The target is a fibronectin type-III domain-containing protein from Odoribacteraceae.

Target sequence: MKKKCLLLICLGIWACEDIFEKDIRHKQVDVLAPPSGLETTRTTLTFVWNPLKGASDYRLIVVSPAFKWIESYLLDTVVETCRFTLDLPEGEYEWTVRGLNSAYESRDTISFFRVISPEEGGTEP

Starting nanobody (VHH), numbered sequentially along the chain: QVQLVESGGGLVQAGGSLRLSCAASGSISSDYVRGWYRQAPGKQRELVAAIDSDGDTKYADSVKGRFTLSRDNAKNTVYLQMNSLKPEDTAVYYCNVQNIYPYWGQGTQVTVSS

Backbone model:
Amino acid sequence: MKKKCLLLICLGIWACEDIFEKDIRHKQVDVLAPPSGLETTRTTLTFVWNPLKGASDYRLIVVSPAFKWIESYLLDTVVETCRFTLDLPEGEYEWTVRGLNSAYESRDTISFFRVISPEEGGTEP
Amino acid sequence: QVQLVESGGGLVQAGGSLRLSCAASGSISSDYVRGWYRQAPGKQRELVAAIDSDGDTKYADSVKGRFTLSRDNAKNTVYLQMNSLKPEDTAVYYCNVQNIYPYWGQGTQVTVSS
């Protein structure tokens, strides 16, 4: 789907992008890091995903311990990039990222990870 | 779209009771989780009580036995009965509806004086 702006229809330039936005509702963002199931002793984590064709922005949500029963929202933000860095204490987390454009949102990609104490994570060579 | 209208907050003496209400309007499916979160100054917004579409509930440990969450599906409303209130329960209480994406009410202040 191409973006088009018809001059006579779109005297306000802002409206033209909504007319021709790609319908991304059936798509999911392909996530890269942290991999689902990660256990790490690092407390600074970078969330990374691949660009989704048709998305201009991404909504990133991080919760604890899980979306089934959210005890805490650690992050809910919209970014134009494909990465975000967050400091997290020891705990269990789930996160999701969704692609956005001015008209549509993609499906969620849900992943989980744990930040553990160095005593728990002592198997890394 | 979901719109949430909260009521019932206020000032109460320790040991007292309050009942919070949250009416929801707009397009709500039965698979949303509904509940209450609270936020004291300088703290993260934390779960108080939630109920899922099956009627299963979850309470924060600090409120178990004192707070009771209930719902009235005909009125599309959830209630939080807060008994035996303590000064540490002082916070802004937020109604919440969620299926991954949260919808929040504007918050209602609950202040428990000693």

All structures and binding effects here are predictions drawn from modelled interfaces, not measurements.

## Trial 1: Q98N

With Q98N, the binder is predicted to bind more strongly than the starting design. In the binder's CDR3 loop, Gln98 rests against target Ile70 and hydrogen-bonds to target Tyr73. Asparagine keeps the amide but is one carbon shorter, and it only grazes those residues and target Phe67. A hydrogen bond disappears, so the contacts do not explain the gain. This variant becomes the current lead.

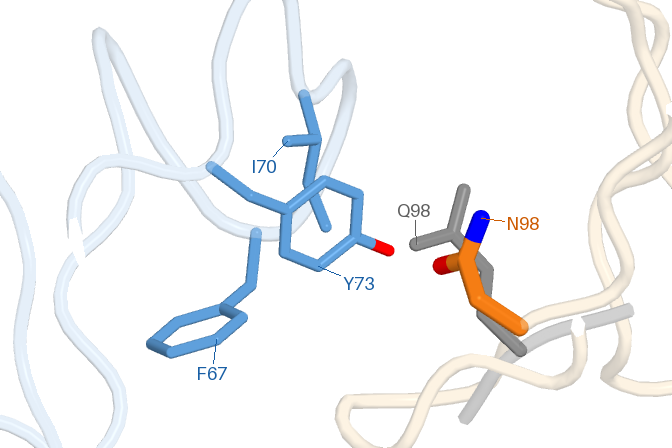
Q98N beside target Phe67, Ile70 and Tyr73, with the old side chain gray, the new one orange and target residues blue. Only one of the repeated predictions is pictured each time, with dashes for its possible hydrogen bonds; the text follows the consensus of the predictions, so the two can differ.

## Trial 2: I100N and Y101P

After I100N and Y101P in CDR3, the binder is expected to lose affinity relative to the current lead. Binder Ile100 sits against target Phe67, Asp108 and Ile110, whereas the polar Asn100 hydrogen-bonds to target Arg98. Binder Tyr101 lies against target Arg59, Ile61 and Arg98 and hydrogen-bonds to the last, while Pro101 keeps only the Arg98 packing.

New contacts form through binder Gln44, Arg45 and Pro102, but apparently cannot offset the lost packing. Neither mutation is kept.

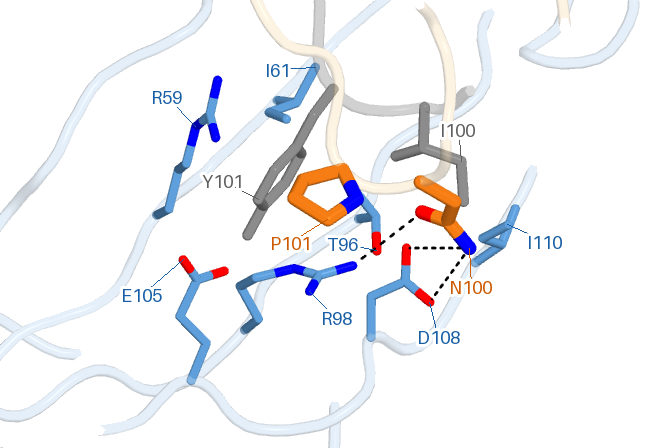
I100N and Y101P among target residues including Arg59, Ile61, Arg98 and Ile110.

## Trial 3: D52E, D56S, N99K and Y101R

Combining D52E, D56S, N99K and Y101R gives a large predicted gain in affinity. In CDR3, binder Asn99 has no lasting target contact, but the longer Lys99 hydrogen-bonds to the backbone of target Lys68, lies along Ile70 and uses its own backbone to bond with Tyr73. Binder Arg101 forms salt bridges with target Glu105 and Asp108 and a hydrogen bond to the backbone of Ser106. A positive side chain suits this acidic loop, although it also sits against the like-charged target Arg98.

In CDR2, binder Asp52 has a salt bridge to target Lys68 and leans on Trp69, which binder Asp56 brushes. Neither replacement holds a contact. Binder Ala50 and Lys58 also stop packing against target Trp69, and binder Tyr37 loses its hydrogen bond to the backbone of target Ile70. In exchange, binder Gln44 meets target Leu74, while the backbones of binder Arg45 and Pro102 bond to target Tyr73 and Arg59, respectively.

The new CDR3 contacts are a plausible source of the gain, but no mutation is tested alone. All four enter the current lead.

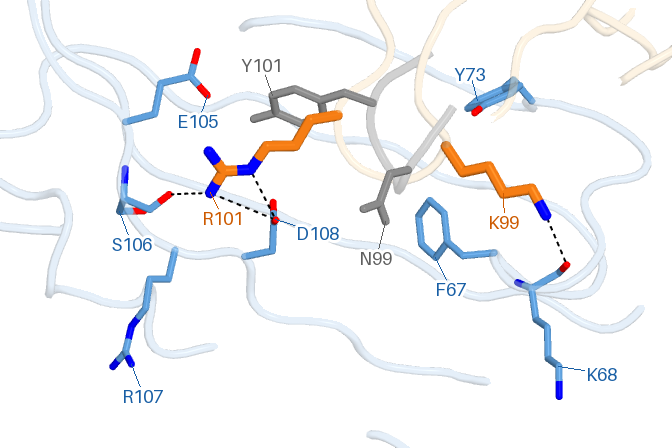
N99K and Y101R with target residues including Lys68, Tyr73, Glu105, Ser106 and Asp108.

## Trial 4: I100E

The I100E variant is predicted to bind far more weakly than the current lead, and it cannot be placed reliably on the target. The original binder Ile100 touches the hydrophobic Phe67 and Ile110 of the target, as well as the acidic Asp108. Glutamate would probably pay twice here, by partly burying a charge and by approaching another negative group. Isoleucine stays.

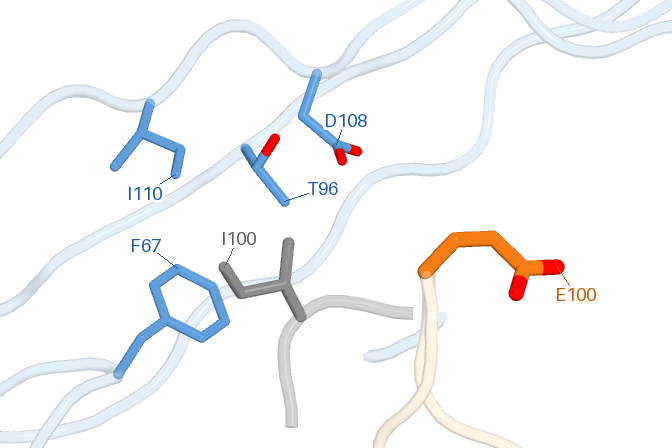
I100E laid onto the earlier design's pose, near target Phe67, Thr96, Asp108 and Ile110.

## Trial 5: R101E and P102W

After R101E and P102W, computed affinity falls far below that of the current lead. No dependable bound structure emerges, so any explanation must come from the old contacts. Binder Glu101 would present a negative charge to target Glu105 and Asp108, where arginine makes salt bridges. Tryptophan may also be too bulky for the spot where binder Pro102 nestles against target Ile61 and Tyr73. Both mutations are dropped.

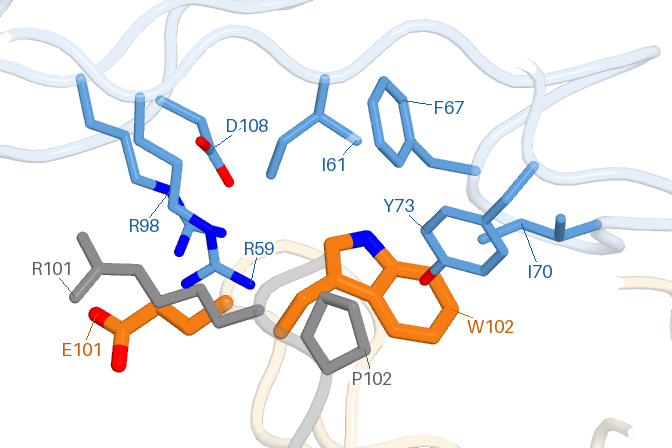
R101E and P102W with target residues including Ile61, Tyr73, Arg98 and Asp108.

## Trial 6: K99N and R101F

K99N with R101F brings a large predicted loss of affinity, and the binder's position becomes uncertain. Asparagine may be too short to reach the backbone of target Lys68 as binder Lys99 does. Phenylalanine offers a surface for packing, but cannot reproduce the salt bridges of binder Arg101. Either change could be responsible, and the current lead stands.

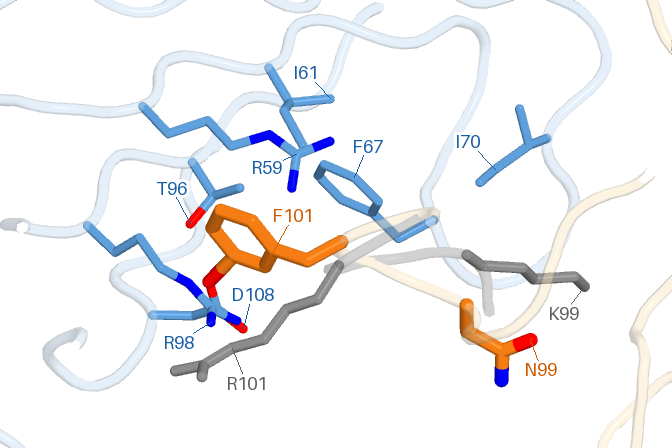
K99N and R101F with target residues including Phe67, Ile70, Arg98 and Asp108.

## Trial 7: V33T, N98H, K99F and P102A

With V33T, N98H, K99F and P102A, modelled binding is much weaker than in the current lead, and no convincing complex forms. Binder Val33, in CDR1, has no stable target contact, and binder Asn98 only skims target Tyr73. The other two changes are therefore likelier causes: Phe99 lacks lysine's hydrogen-bonding amine, and Ala102 offers less surface than proline to target Ile61 and Tyr73. The set is discarded.

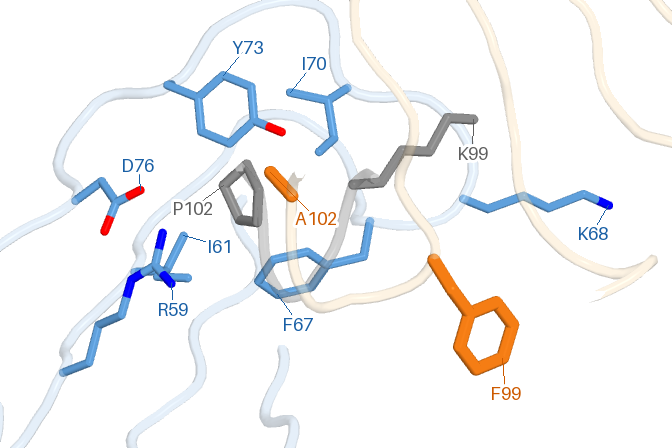
K99F and P102A with target residues including Ile61, Lys68, Ile70 and Tyr73.

## Trial 8: I100L and P102G

After I100L and P102G, the binder is expected to show much lower affinity than the current lead, with no trustworthy bound arrangement. Leucine preserves the hydrophobic character of binder position 100, facing target Phe67 and Ile110. Glycine is the more drastic change, removing a proline ring that both restrains the binder's backbone and touches target Ile61 and Tyr73. This trial alone cannot separate the two effects, and neither mutation is retained.

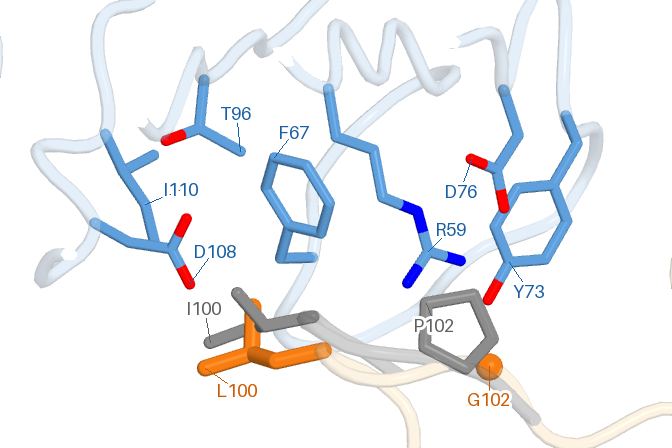
I100L and P102G with target residues including Arg59, Phe67, Tyr73 and Ile110.

## Trial 9: V33T and R34M

V33T together with R34M yields a predicted gain in affinity. These CDR1 mutations add a hydroxyl at binder position 33 and remove a positive charge at 34. Neither position makes a persistent target contact before or after, so direct contacts do not account for the result. An indirect effect on the binder's loops is possible. Both mutations join the current lead.

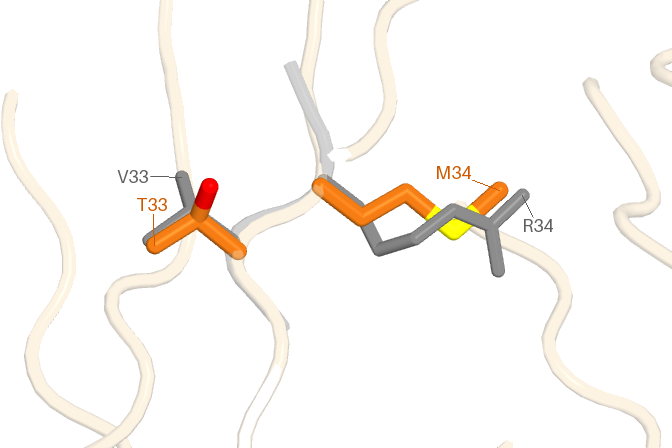
V33T and R34M, with no target residue close enough to be drawn.

## Trial 10: I100L

With I100L alone, the binder is predicted to bind about as strongly as the current lead. Binder Leu100 keeps isoleucine's contacts with target Phe67, Asp108 and Ile110 and adds Thr96, while binder Arg101 loses its packing against target Asp108.

The site seems to accept either branched hydrocarbon. That points to P102G as the main problem in trial 8, although the two variants also differ in CDR1. The current lead keeps Ile100.

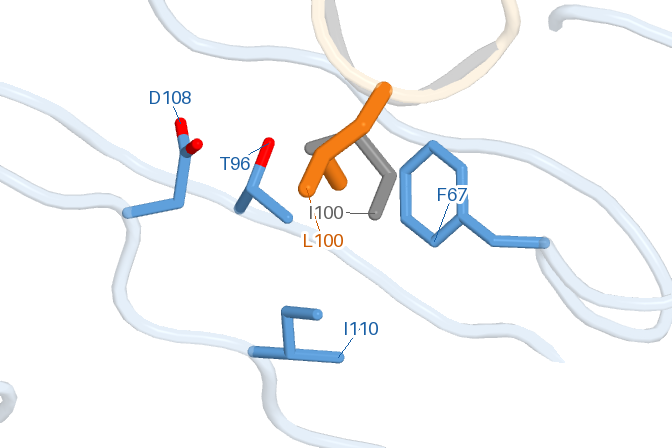
I100L beside target Phe67, Thr96, Asp108 and Ile110.

## Trial 11: I100P

After I100P, predicted affinity drops steeply relative to the current lead, and the binding geometry is unresolved. Proline is nonpolar, but its side chain curls back onto the backbone and restricts its angles. It probably cannot extend toward target Phe67 and Ile110 as isoleucine and leucine do, and it may distort CDR3. The mutation is set aside.

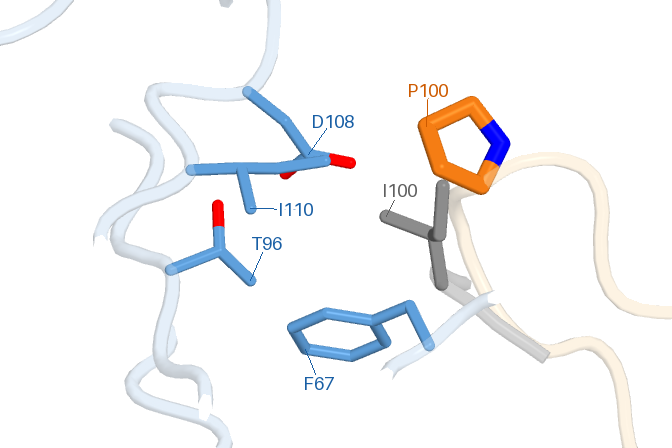
I100P with target Phe67, Thr96, Asp108 and Ile110.

## Trial 12: T33I, S56D, K58Y and K99N

The combination of T33I, S56D, K58Y and K99N produces a large computed loss of affinity. In the current lead, binder Lys99 hydrogen-bonds to the backbones of target Phe67 and Lys68. Asn99 loses these bonds, though it retains the contacts with target Ile70 and Tyr73. Binder Pro102 also stops packing against target Arg59.

Binder positions 33 and 56 have no sustained target contact in either form, and K58Y removes only a light touch on target Trp69 and Ile70. Losing the Lys99 amine is thus the most visible explanation, but trial 9 shows that residues without contacts can matter too. The current lead is unchanged.

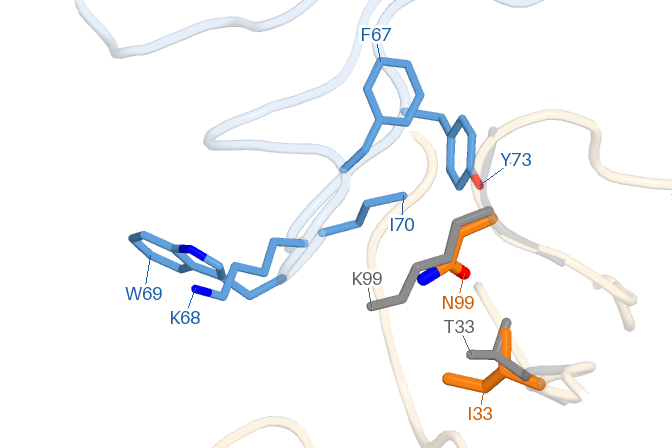
K99N and T33I, with target Phe67, Lys68, Trp69, Ile70 and Tyr73.

## Trial 13: K99G and P102G

Carrying K99G and P102G, the binder is predicted to bind far more weakly than the current lead and finds no well-defined position. The mutations strip away the lysine that reaches the target backbone at Phe67 and Lys68, and the ring that meets target Arg59, Ile61 and Tyr73. Two glycines probably also make CDR3 floppier and costlier to order on binding. Neither is carried forward.

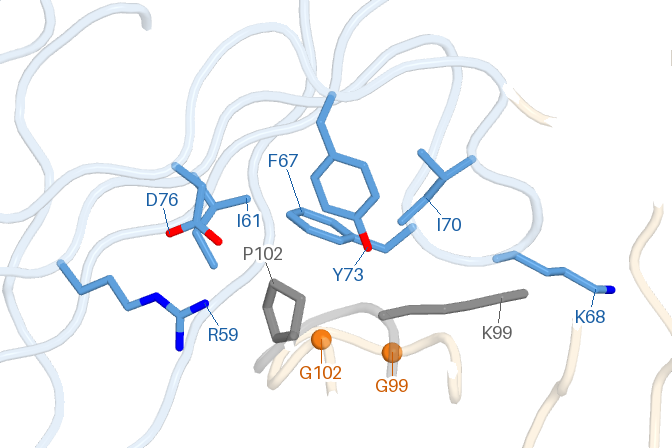
K99G and P102G with target residues including Arg59, Ile61, Phe67, Lys68 and Tyr73.

## Trial 14: E52D, K99F, I100P and P102G

After E52D, K99F, I100P and P102G, expected affinity is far below that of the current lead, and the modelled complex is unreliable. E52D restores the CDR2 aspartate that originally pairs with target Lys68, but the other mutations replace three contacting CDR3 side chains at once. I100P alone causes a large predicted loss in trial 11, so little can be learned about its companions. All four are dropped.

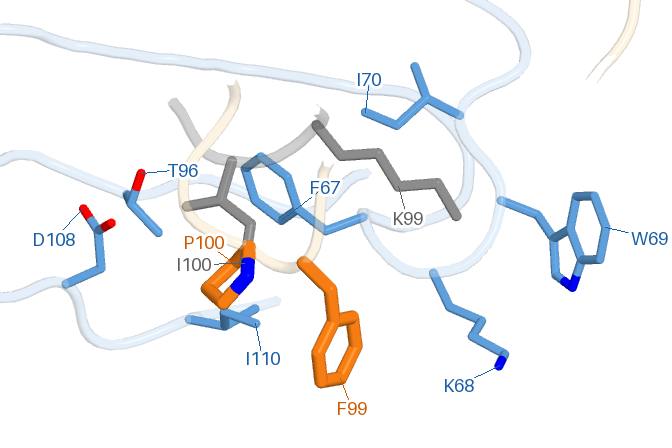
K99F and I100P with target residues including Phe67, Lys68, Ile70 and Ile110.

## Trial 15: K58H and I100R

K58H with I100R leads to a large predicted loss of affinity, without a credible bound structure. Binder Lys58 makes only glancing contact with the target, so suspicion falls on position 100. Arginine there could in principle pair with target Asp108, but it would bring a long, charged group against target Phe67 and Ile110. The current lead takes neither mutation.

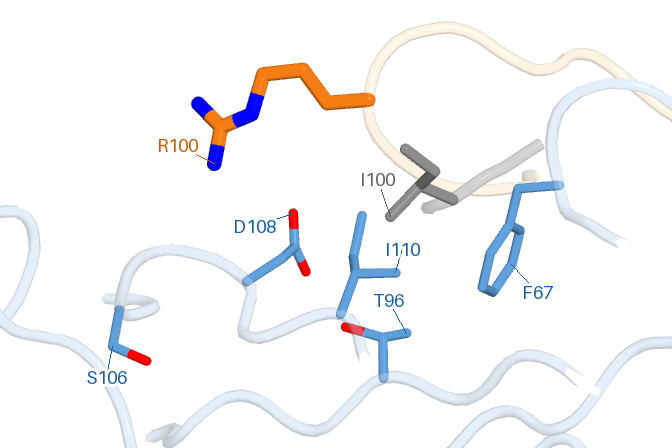
I100R laid onto the earlier design's pose, near target Phe67, Thr96, Ser106, Asp108 and Ile110.

## Trial 16: N98D

The N98D variant is predicted to bind about as well as the current lead. Aspartate resembles asparagine in size, and both merely brush target Tyr73, which may be why the added charge matters little. Binder Pro102 loses its packing against target Arg59 at no evident cost, suggesting that the same loss does not by itself explain trial 12. The current lead retains Asn98.

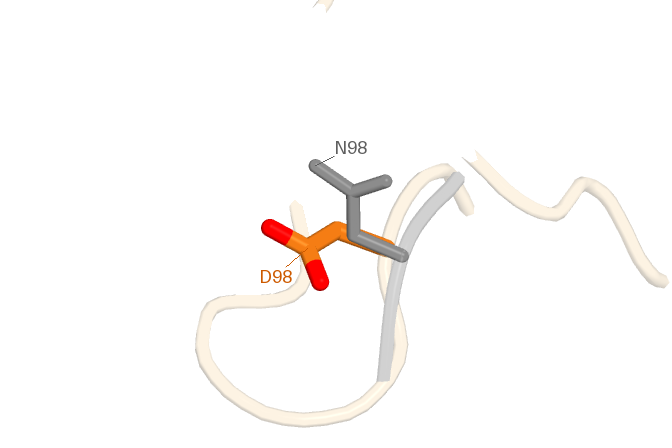
N98D, with no target residue near enough to be drawn.

## Trial 17: I100K and R101L

After I100K and R101L, the binder is expected to suffer a large loss of affinity relative to the current lead, and its placement is uncertain. The net charge is unchanged, but the positive and hydrophobic side chains trade places. Lysine would now face target Phe67 and Ile110, while leucine would face target Glu105 and Asp108, probably a mismatch at both sites. The pair is rejected.

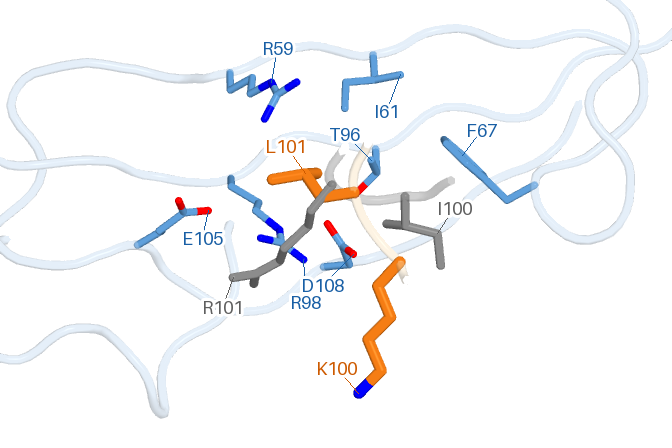
I100K and R101L with target residues including Phe67, Arg98, Glu105 and Asp108.

## Trial 18: R101H and P102L

R101H with P102L gives a large computed loss of affinity and no clear binding mode. Histidine is shorter than arginine and mostly uncharged at neutral pH, so it is unlikely to maintain the salt bridges to target Glu105 and Asp108. Leucine remains hydrophobic but lacks the compact, rigid shape of binder Pro102. Their effects cannot be separated, and neither is adopted.

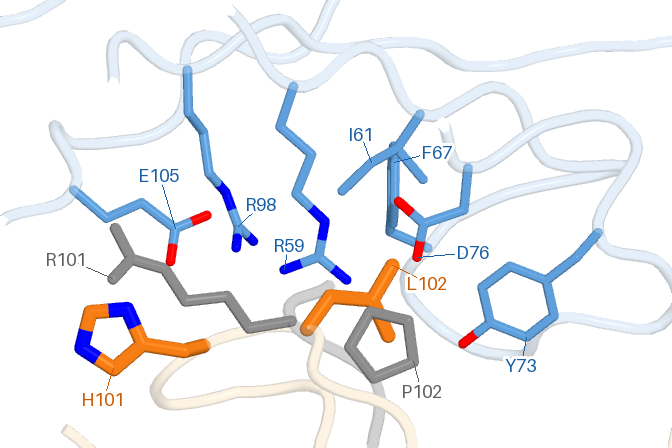
R101H and P102L with target residues including Arg59, Ile61, Tyr73 and Glu105.

## The best design and what the predictions favor

The best design comes from trial 9 and carries V33T, R34M, D52E, D56S, Q98N, N99K and Y101R. It is predicted to bind far more strongly than the starting nanobody, and its interface is modelled with confidence.

Final sequence: QVQLVESGGGLVQAGGSLRLSCAASGSISSDYTMGWYRQAPGKQRELVAAIESDGSTKYADSVKGRFTLSRDNAKNTVYLQMNSLKPEDTAVYYCNVNKIRPYWGQGTQVTVSS

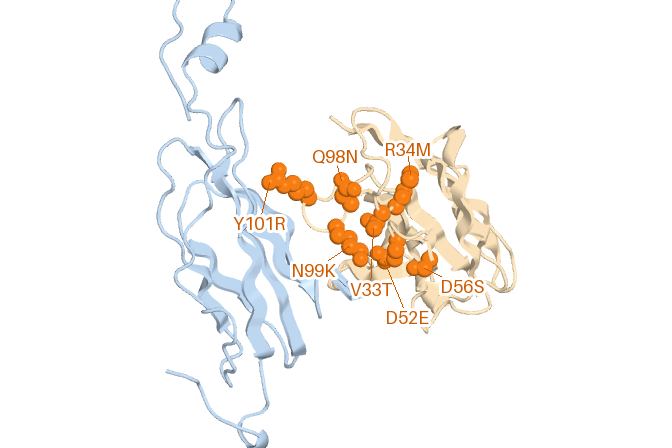
The whole final complex, with the target pale blue, the binder pale orange and side chains that differ from the start as orange spheres.

The predictions favor a binder whose framework lies along the target strand running from Glu71 to Leu74. Binder Arg45 and Leu47 pair backbone to backbone with target Tyr73 and Glu71, and the aromatic binder residues Tyr37 and Trp104 press against target Tyr73. Binder Gln44 and Trp104 add hydrogen bonds to target Ser72 and Asp76. These framework positions are never mutated, so their preferences remain untested. The starting CDR2 contacts appear expendable, while the CDR1 pair Thr33 and Met34 helps for reasons the contacts do not reveal.

Binder positions 99 to 102 carry the rest of the interface. The predictions favor a long hydrogen-bond donor, lysine, at 99 to reach the target backbone at Phe67 and Lys68, and isoleucine or leucine at 100 against target Phe67 and Ile110. They favor arginine at 101 to meet target Glu105 and Asp108, and a compact proline at 102 against target Ile61 and Tyr73. The clearest things to avoid are glutamate and proline at 100, each tested alone. Evidence from combined mutations also argues against other polar or charged residues there, and against replacing binder Lys99, Arg101 or Pro102.